# Side-chain swaps in an antibody against a histidine kinase

The target is a histidine kinase from the Rhizobium/Agrobacterium group.

Target sequence, possibly a single domain: MQSIHRPDGDPTLDNAVEAIRPSFDDLVSLANVRVEAAAGPDMPEVFVALARRAESMGWTLDVAEEAIRKLAHELLGARGAFLD

Starting antibody Fv, with each chain numbered sequentially: VH: QVQLVQSGAEVKKPGASVKVSCKASGYSFLIDAIHWVRQAPGQGLEWMGRIIPRYTSAKYAPRLQDRVTMTRDTSTSTVYMELSSLRSEDTAVYYCARLNLLVLDEDDDMDYWGQGTTVTVSS VL: DVVMTQSPLSLPVTLGQPASISCKSSQSLLNFLGITALNWFQQRPGQSPRRLIYKASNRASGVPDRFSGSGSGTDFTLKISRVEAEDVGVYYCMQSTQYPLTFGQGTRLEIK

Predicted complex (target, then binder):
Amino acid sequence: MQSIHRPDGDPTLDNAVEAIRPSFDDLVSLANVRVEAAAGPDMPEVFVALARRAESMGWTLDVAEEAIRKLAHELLGARGAFLD
Amino acid sequence: QVQLVQSGAEVKKPGASVKVSCKASGYSFLIDAIHWVRQAPGQGLEWMGRIIPRYTSAKYAPRLQDRVTMTRDTSTSTVYMELSSLRSEDTAVYYCARLNLLVLDEDDDMDYWGQGTTVTVSS
Amino acid sequence: DVVMTQSPLSLPVTLGQPASISCKSSQSLLNFLGITALNWFQQRPGQSPRRLIYKASNRASGVPDRFSGSGSGTDFTLKISRVEAEDVGVYYCMQSTQYPLTFGQGTRLEIK
């Protein structure tokens, strides 16, 4: 898994998304996980663990979880038409 | 009953392209990453890249990223690997594989490999 | 890239005797999930690879119990307690902690 960059200024959602993106991309394909569940209200444990990893690097848990949901939505939105 | 069935052997000239297919059956095709691994004669295994069919998300080995493209066709449950600008060192057996690389659920610990596709690049 | 180094590269073994194959990684294979993402594959002559071991020490379904894996961090071992004729082939370690996925060079096991 790639490292998650520490907050390096304003800890905005957009900055968290970019800090987490490399780890999110690796996790999805190494673990064969469905991102639809990460985009929903009941985040799977593997994505909660990723959020906890981001928290250990200095991001708030709430911001990290929202970043993961945004990453999931981006992946689904870009390819959503192909799911059927 | 998971099966990955690959297209037949290919003979190509340097500079051409090859497109190998891998048809999946017996599992939910779209979720799991399909990896491509090649093996030159008498050599070891080299990872080429992978595609996640559901998300049309591909990642390639840096050494090959300028020449390799992976695509899918959901209607036929088939993934494709295309390698362009072929060289003699691209002569190899090409495997597709469904791999569970972290095994978060130990009930899903199986790997599945295609039978391999021999690609020969010669003048 | 994570470099995987196997030894020996050639392993002649007498039937019924133990065999041991070493694999060393250039960096730790322990990820943030607490998983050591080290795999062992077997490739019999003329066949596709198959996985023997995942997470350094877990036998995949259908793999005989004479195969075992051990190790952590950067140093790993595959052992065969009693080599059988069907064990002839090439054995590869592979790391799955990060892309690109990388294999060791392979260890060719043969009966002497």
């Amino acid at each position: 898994m790639q490292s998650i960059h520490r907050p390096d200024g304003d800890p905005t959602l957009d900055n968290a998304v970019e800090a987490i993106r490399p780890s999110f991309d690796d996790l999805v394909s190494l673990a064969n996980v469905r991102v639809e569940a990460a985009a929903g209200p009941d985040m799977p444990e593997v994505f909660v663990a990723l959020a906890r990893r981001a928290e250990s690097m200095g991001w708030t848990l709430d911001v990290a979880e929202e970043a993961i949901r945004k990453l999931a939505h981006e992946l689904l939105g870009a390819r959503g038409a192909f799911l059927d | 009953q998971v099966q990955l069935v690959q297209s037949g052997a290919e003979v190509k000239k340097p500079g051409a392209s090859v497109k190998v297919s891998c048809k999946a059956s017996g599992y939910s095709f779209l979720i799991d990453a399909i990896h491509w691994v090649r093996q030159a004669p008498g050599q070891g295994l080299e990872w080429m890249g992978r595609i996640i069919p559901r998300y049309t998300s591909a990642k390639y080995a840096p050494r090959l990223q300028d020449r390799v493209t992976m695509t899918r066709d959901t209607s036929t449950s088939t993934v494709y690997m295309e390698l362009s600008s072929l060289r003699s060192e691209d002569t190899a057996v090409y495997y597709c594989a469904r791999l569970n690389l972290l095994v978060l659920d130990e009930d899903d610990d199986m790997d599945y490999w295609g039978q391999g596709t021999t690609v020969t690049v010669s003048s | 890239d994570v470099v995987m180094t196997q030894s020996p590269l050639s392993l002649p073994v007498t039937l019924g005797q133990p065999a041991s194959i070493s694999c060393k990684s250039s960096q730790s294979l322990l990820n943030f999930l607490g998983i050591t993402a080290l795999n062992w594959f077997q490739q019999r002559p003329g066949q596709s690879p198959r996985r023997l071991i995942y997470k350094a020490s877990n036998r995949a379904s259908g793999v005989p119990d004479r195969f075992s894996g051990s190790g952590s961090g950067t140093d790993f071992t595959l052992k065969i307690s009693r080599v059988e004729a069907e064990d002839v082939g090439v054995y590869y370690c592979m790391q799955s902690t990060q892309y690109p996925l990388t294999f060791g060079q392979g260890t060719r096991l043969e009966i002497k």

None of these binders has been made or tested, so every structure and binding effect is a prediction.

## 1. What does VL Y99W do in CDR-L3?

Result: Predicted affinity is about the same, and the starting design remains the running best.

VL Tyr99 rests against target Asp26 and Leu30 and hydrogen-bonds to target Ser29. Tryptophan touches all three and moves the hydrogen bond to Asp26. Elsewhere, VH Ile52 and Asp108 pick up contacts, while VH Lys59 loses its salt bridge to target Asp26 and VH Leu101 loses some packing. These changes may roughly cancel.

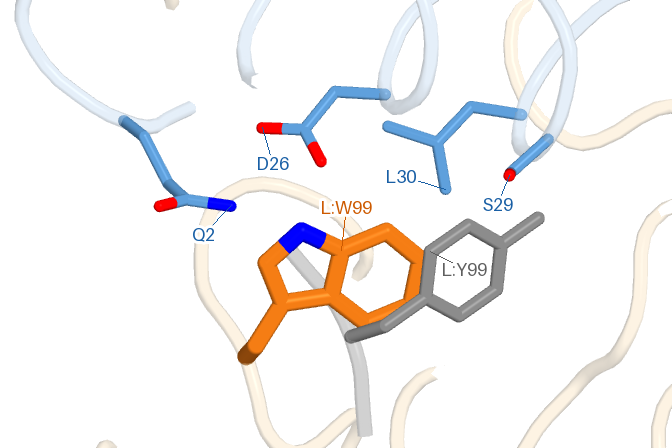
VL Y99W beside target Asp26, Ser29 and Leu30, with the old side chain gray, the new one orange and the target blue. In every panel, a dashed line is a polar contact in that particular model; the text counts only contacts that most of the models share.

## 2. How does VH A33H fare in CDR-H1?

Result: This design is expected to be a much weaker binder, so alanine stays.

VH Ala33 sits against target Ser29, and its backbone hydrogen-bonds to target Asn32. With histidine, the antibody cannot be placed reliably on the target, leaving no new contacts to compare. A plausible reading is that an imidazole ring does not fit the space a methyl group occupies.

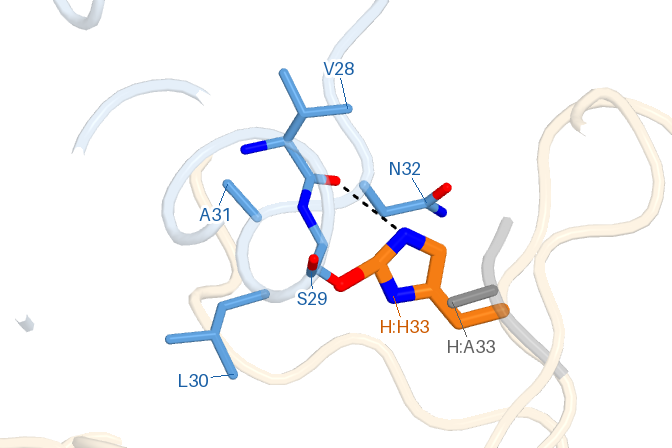
VH A33H with the target stretch from Val28 to Asn32.

## 3. What happens with VH R98N at the base of CDR-H3?

Result: The swap is expected to reduce affinity and is dropped.

VH Arg98 only grazes target Asn32, whereas asparagine forms a hydrogen bond to it. The contacts therefore do not explain the loss. Arginine here often supports the shape of CDR-H3 in antibodies, which might matter more than the added bond.

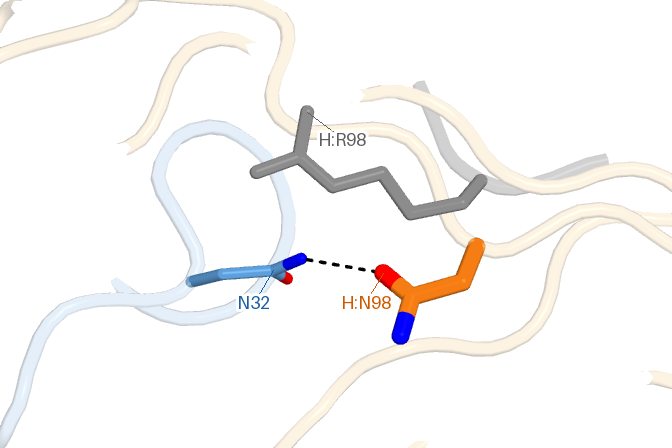
VH R98N next to target Asn32.

## 4. What does VL Y99F change in CDR-L3?

Result: A predicted gain makes this design the running best, and Phe99 is carried forward.

Removing the tyrosine hydroxyl gives up the hydrogen bond to target Ser29, but the ring still lies against target Asp26 and Leu30. VH Asp108 also gains contact with target Asn32. Tyrosine and tryptophan both bring a polar group to this spot, and their hydrogen bonds may not repay the cost of taking it out of water.

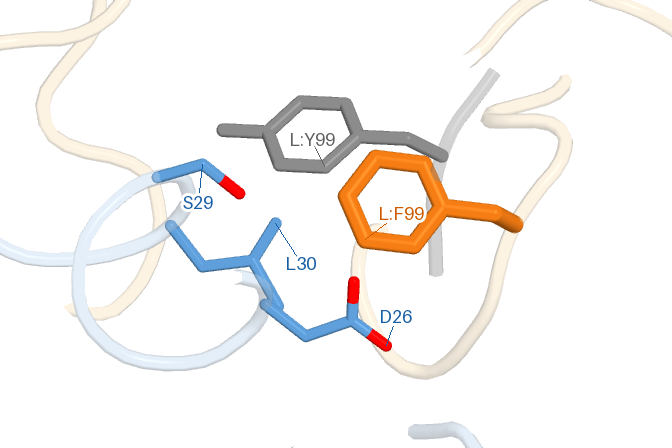
VL Y99F with target Asp26, Ser29 and Leu30.

## 5. How does CDR-H1 respond to VH I31T?

Result: The predicted loss is large, and the running best keeps isoleucine.

VH Ile31 makes a hydrophobic contact with target Leu75, while the smaller, more polar threonine finds no lasting partner. VH Arg50 also loses its salt bridge to target Asp26, and VH Ile52 leaves target Asp25. A new contact between VL Phe99 and target Ser29 does not compensate. Ile31 may help hold this side of the interface in place.

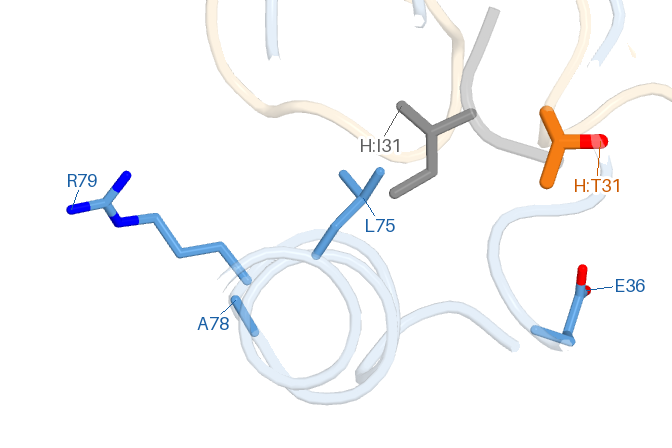
VH I31T with target Glu36, Leu75, Ala78 and Arg79.

## 6. What follows from VL F32L in CDR-L1?

Result: The design is expected to be a weaker binder and is set aside.

VL Phe32 spans target Met1, Ala49, Leu50 and Arg53. Leucine retains only Met1 and Arg53, and the antibody shifts. Neighboring VL Leu33 reaches target Met1 and Ala49, but VH Ile31 leaves target Leu75 and the VH Arg50 salt bridge breaks. Hydrophobicity alone seems a poor substitute for the broad, flat ring.

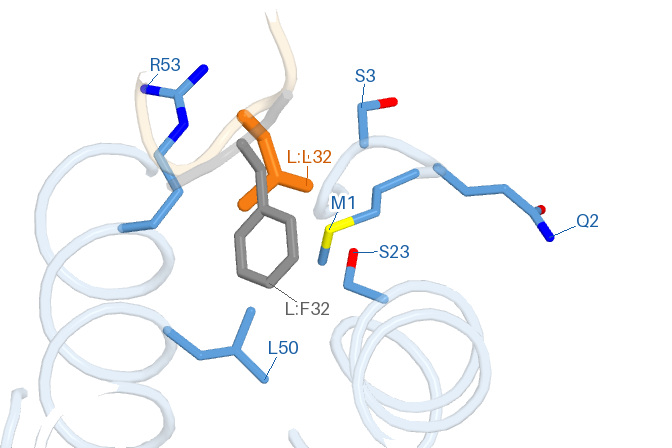
VL F32L near target Met1, Leu50 and Arg53, with the old binder laid onto the new pose.

## 7. What is the effect of VL T97Y in CDR-L3?

Result: Affinity is expected to fall sharply, so threonine remains.

VL Thr97 shares a backbone-to-backbone hydrogen bond with target Met1, and tyrosine preserves it. The antibody moves, however. CDR-H1 gains contacts with target Asn32 and Arg34 while losing others with target Leu75 and Ser29, including the hydrogen bond from VH His35. The bulky ring may be accommodated only by reseating the whole binder.

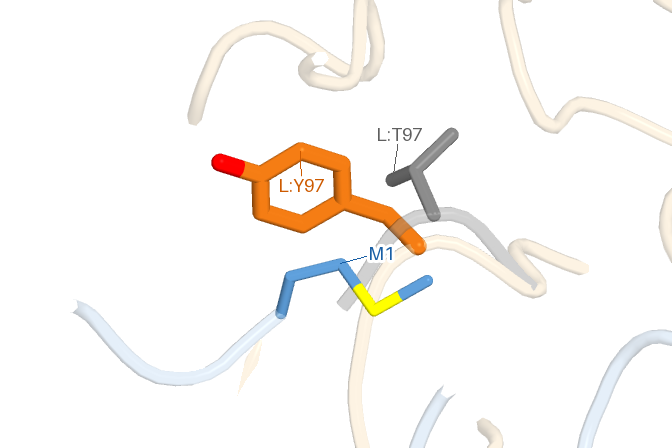
VL T97Y beside target Met1.

## 8. Where does VL F32I take CDR-L1?

Result: This swap is expected to reduce affinity, leaving the running best unchanged.

Isoleucine touches target Met1 and Ile4 but gives up the ring's contacts with target Ala49, Leu50 and Arg53. In the shifted pose, VH Arg54 gains a salt bridge to target Glu36, while CDR-H1 loses contacts with target Leu75 and Ser29. Both aliphatic replacements fall short, suggesting that this patch prefers an aromatic face.

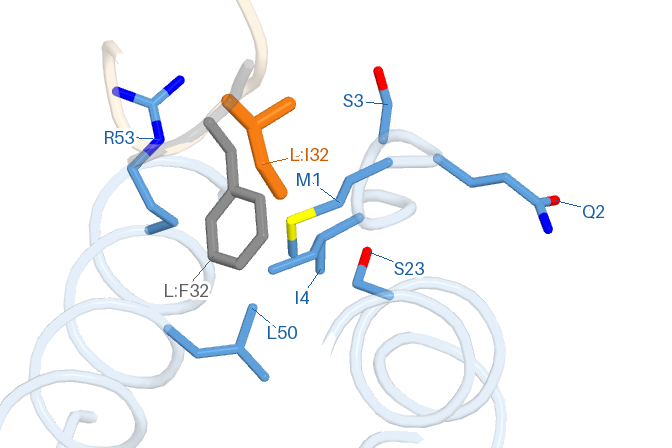
VL F32I near target Met1, Ile4, Leu50 and Arg53, with the old binder overlaid on the new pose.

## 9. How does VH R54Y play out in CDR-H2?

Result: It brings a predicted loss, and arginine is retained.

VH Arg54 lies against target Leu75. Tyrosine keeps that contact and adds target Glu74 and Ala78, while VH Leu30 and Thr74 reach target Phe82. The extra packing does not account for the outcome. One possibility is that arginine's positive charge suits the exposed backbone carbonyls where this target helix ends.

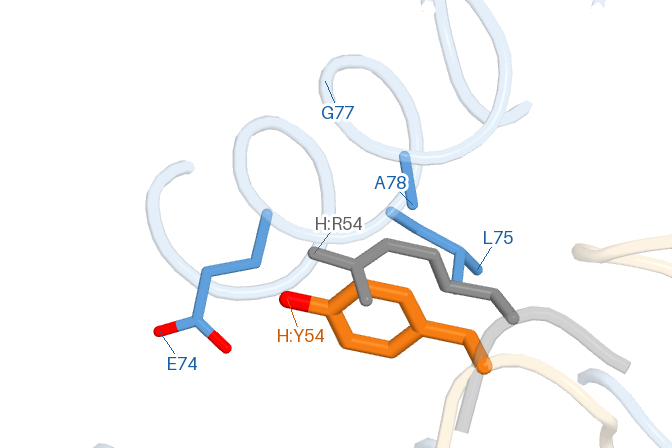
VH R54Y with target Glu74, Leu75, Gly77 and Ala78.

## 10. What does VL L33I do in CDR-L1?

Result: No real change in affinity is predicted, and leucine stays.

Both side chains touch target Val46. They are equal in size and similarly hydrophobic, so this contact appears indifferent to where the chain branches.

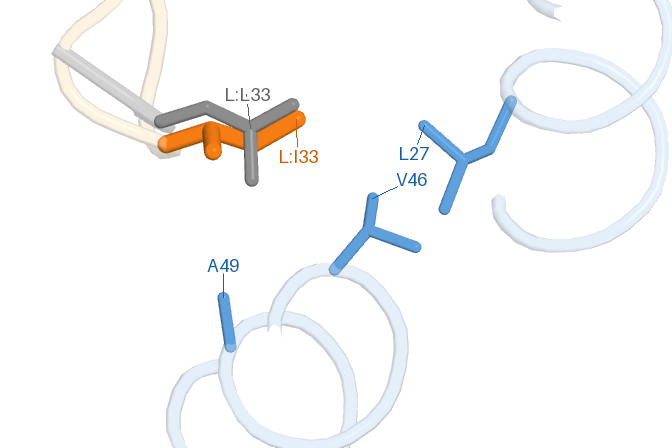
VL L33I with target Leu27, Val46 and Ala49.

## 11. What happens with VH L102D in CDR-H3?

Result: A far weaker binder is expected, and the swap is discarded.

VH Leu102 nestles against target Leu30 and Ala31 and makes a backbone-to-backbone hydrogen bond with that same Leu30. Aspartate loses all of this and forms a salt bridge with target Arg34 as the pose changes. Burying a charge against nonpolar residues is costly, which probably drives the loop from its seat.

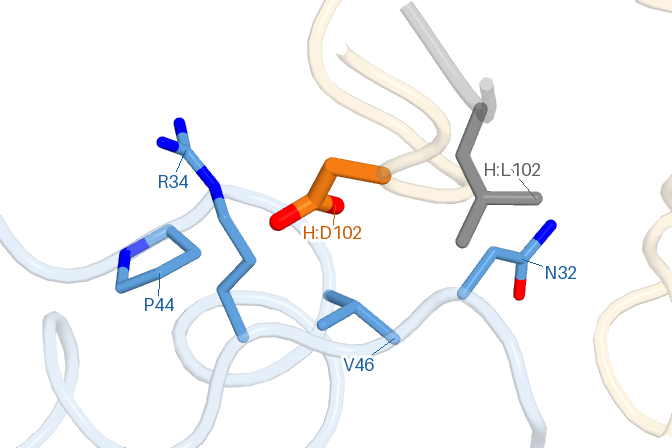
VH L102D near target Asn32, Arg34, Pro44 and Val46, with the old binder laid onto the new pose.

## 12. How does VL S96A fare in CDR-L3?

Result: The swap is expected to enhance affinity, and it joins VL Y99F in the running best.

Serine and alanine each make only glancing contact with target Leu30, so the contacts offer no clear explanation. Removing a hydroxyl near a hydrophobic side chain may help, or alanine may better support the loop's shape.

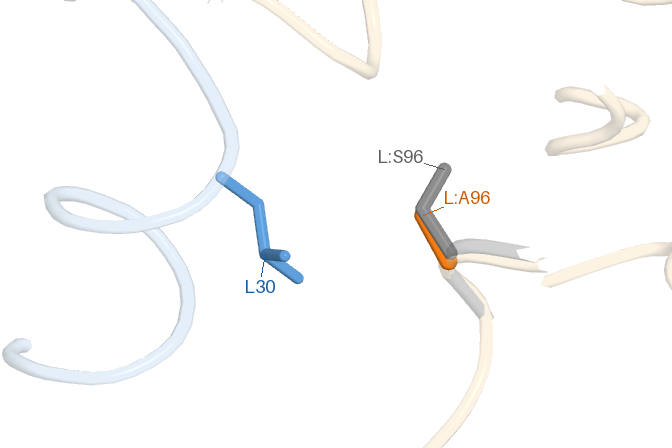
VL S96A beside target Leu30.

## 13. What does VH L30Y change in CDR-H1?

Result: Predicted binding holds about level, and the swap is not carried forward.

VH Leu30 just brushes target Leu75. Tyrosine instead lies along target Asn32, Val33 and Arg34 and hydrogen-bonds to that arginine. These added contacts bring no clear benefit, perhaps because they only offset the cost of immobilizing an exposed side chain.

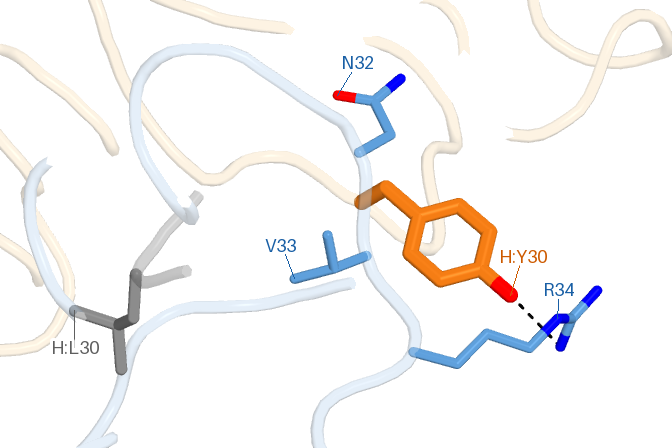
VH L30Y with target Asn32, Val33 and Arg34, the old binder superimposed on the new pose.

## 14. What does VH I31T do with VL Ala96 in place?

Result: Once again there is a large predicted loss, and Ile31 is kept.

Threonine gives up the CDR-H1 contact with target Leu75 and finds no stable replacement. VH Leu30 reaches target Phe82, but VH His35, Arg50 and Ile52 lose their links to target Ser29, Asp26 and Asp25, respectively. Similar damage in two backgrounds supports the idea that Ile31 steadies the surrounding interface.

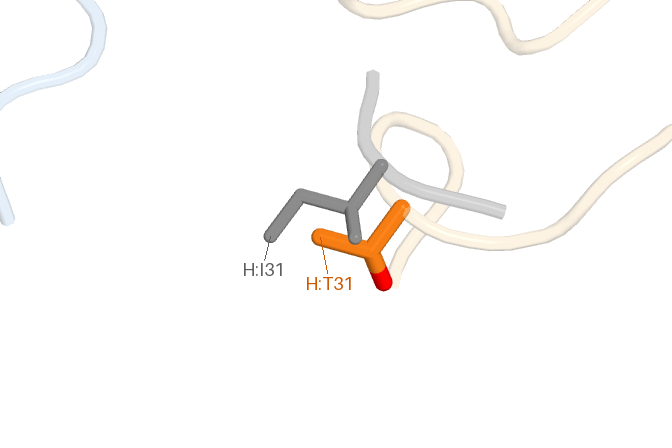
VH I31T with the old binder laid onto the new pose and no target residue close enough to draw.

## 15. What is the effect of VH D32Y in CDR-H1?

Result: This design is expected to be a stronger binder and becomes the running best.

Before the swap, VH Asp32 has only marginal contact with target Asn32, whereas tyrosine settles against it. The ring probably offers the flat asparagine amide a broader surface, and removing a negative charge from the interface may also help.

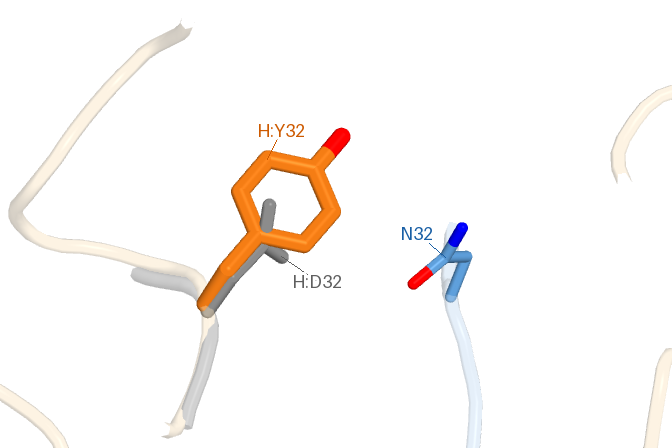
VH D32Y next to target Asn32.

## 16. How does CDR-H3 respond to VH L102Y?

Result: Affinity is expected to stay much the same, so the running best keeps leucine.

Tyrosine preserves the packing against target Leu30 and Ala31 and the backbone hydrogen bond, and it also reaches target Leu27. Taken with the aspartate design, this suggests that the position needs nonpolar surface but tolerates different shapes.

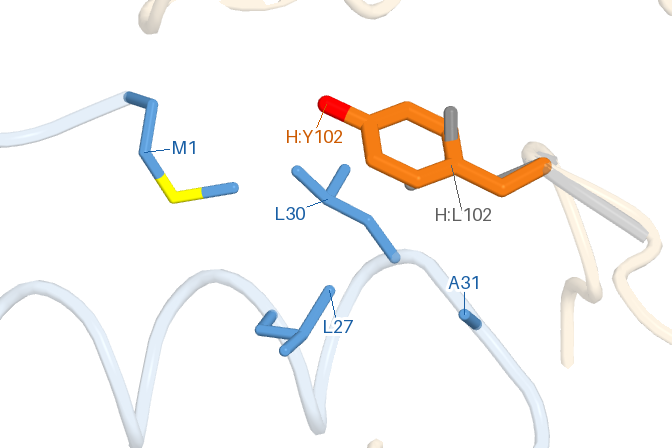
VH L102Y with target Met1, Leu27, Leu30 and Ala31.

## The overall best design

The best design combines VL Y99F, VL S96A and VH D32Y, and it is expected to be a much stronger binder than the starting antibody.

Its sequence: VH: QVQLVQSGAEVKKPGASVKVSCKASGYSFLIYAIHWVRQAPGQGLEWMGRIIPRYTSAKYAPRLQDRVTMTRDTSTSTVYMELSSLRSEDTAVYYCARLNLLVLDEDDDMDYWGQGTTVTVSS VL: DVVMTQSPLSLPVTLGQPASISCKSSQSLLNFLGITALNWFQQRPGQSPRRLIYKASNRASGVPDRFSGSGSGTDFTLKISRVEAEDVGVYYCMQATQFPLTFGQGTRLEIK

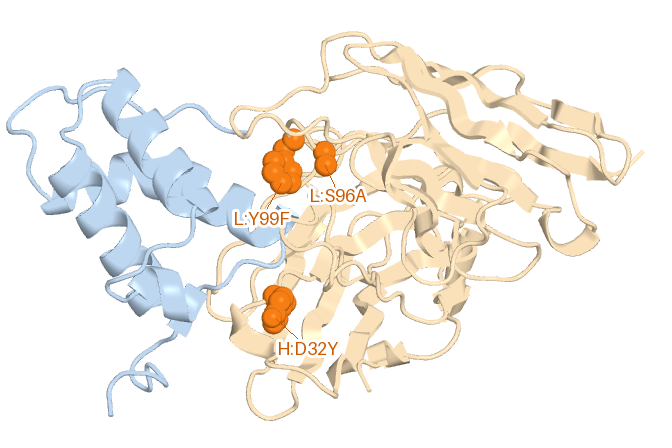
The whole complex, with the target pale blue, the binder pale orange and the side chains changed by VL Y99F, VL S96A and VH D32Y as orange spheres.

## What this target wants from a binder

The modelled interface centers on the target stretch from Asp25 to Asn32. Around target Leu30, the predictions favor nonpolar surface: phenylalanine at VL 99, alanine at VL 96, and leucine or tyrosine at VH 102, with the CDR-H3 backbone hydrogen bonds intact. Beside target Asn32 they favor tyrosine at VH 32, and against target Ser29 a small alanine at VH 33. VH Arg50 and Lys59 form salt bridges with target Asp26, though no swap tests them directly.

On one flank, the predictions favor an aromatic ring at VL 32, spanning target Met1, Ala49, Leu50 and Arg53, with leucine or isoleucine at VL 33 against target Val46. On the other, they favor hydrophobic VH Ile31 and positively charged VH Arg54 at target Leu75.

They argue against bulky rings at VH 33 and VL 97, a negative charge at VH 102, a small polar residue at VH 31, and trading the arginines at VH 54 and VH 98 for tyrosine and asparagine, respectively. Extra contacts alone are a poor guide here, and the favored swaps adjust local chemistry while leaving the antibody seated as it is.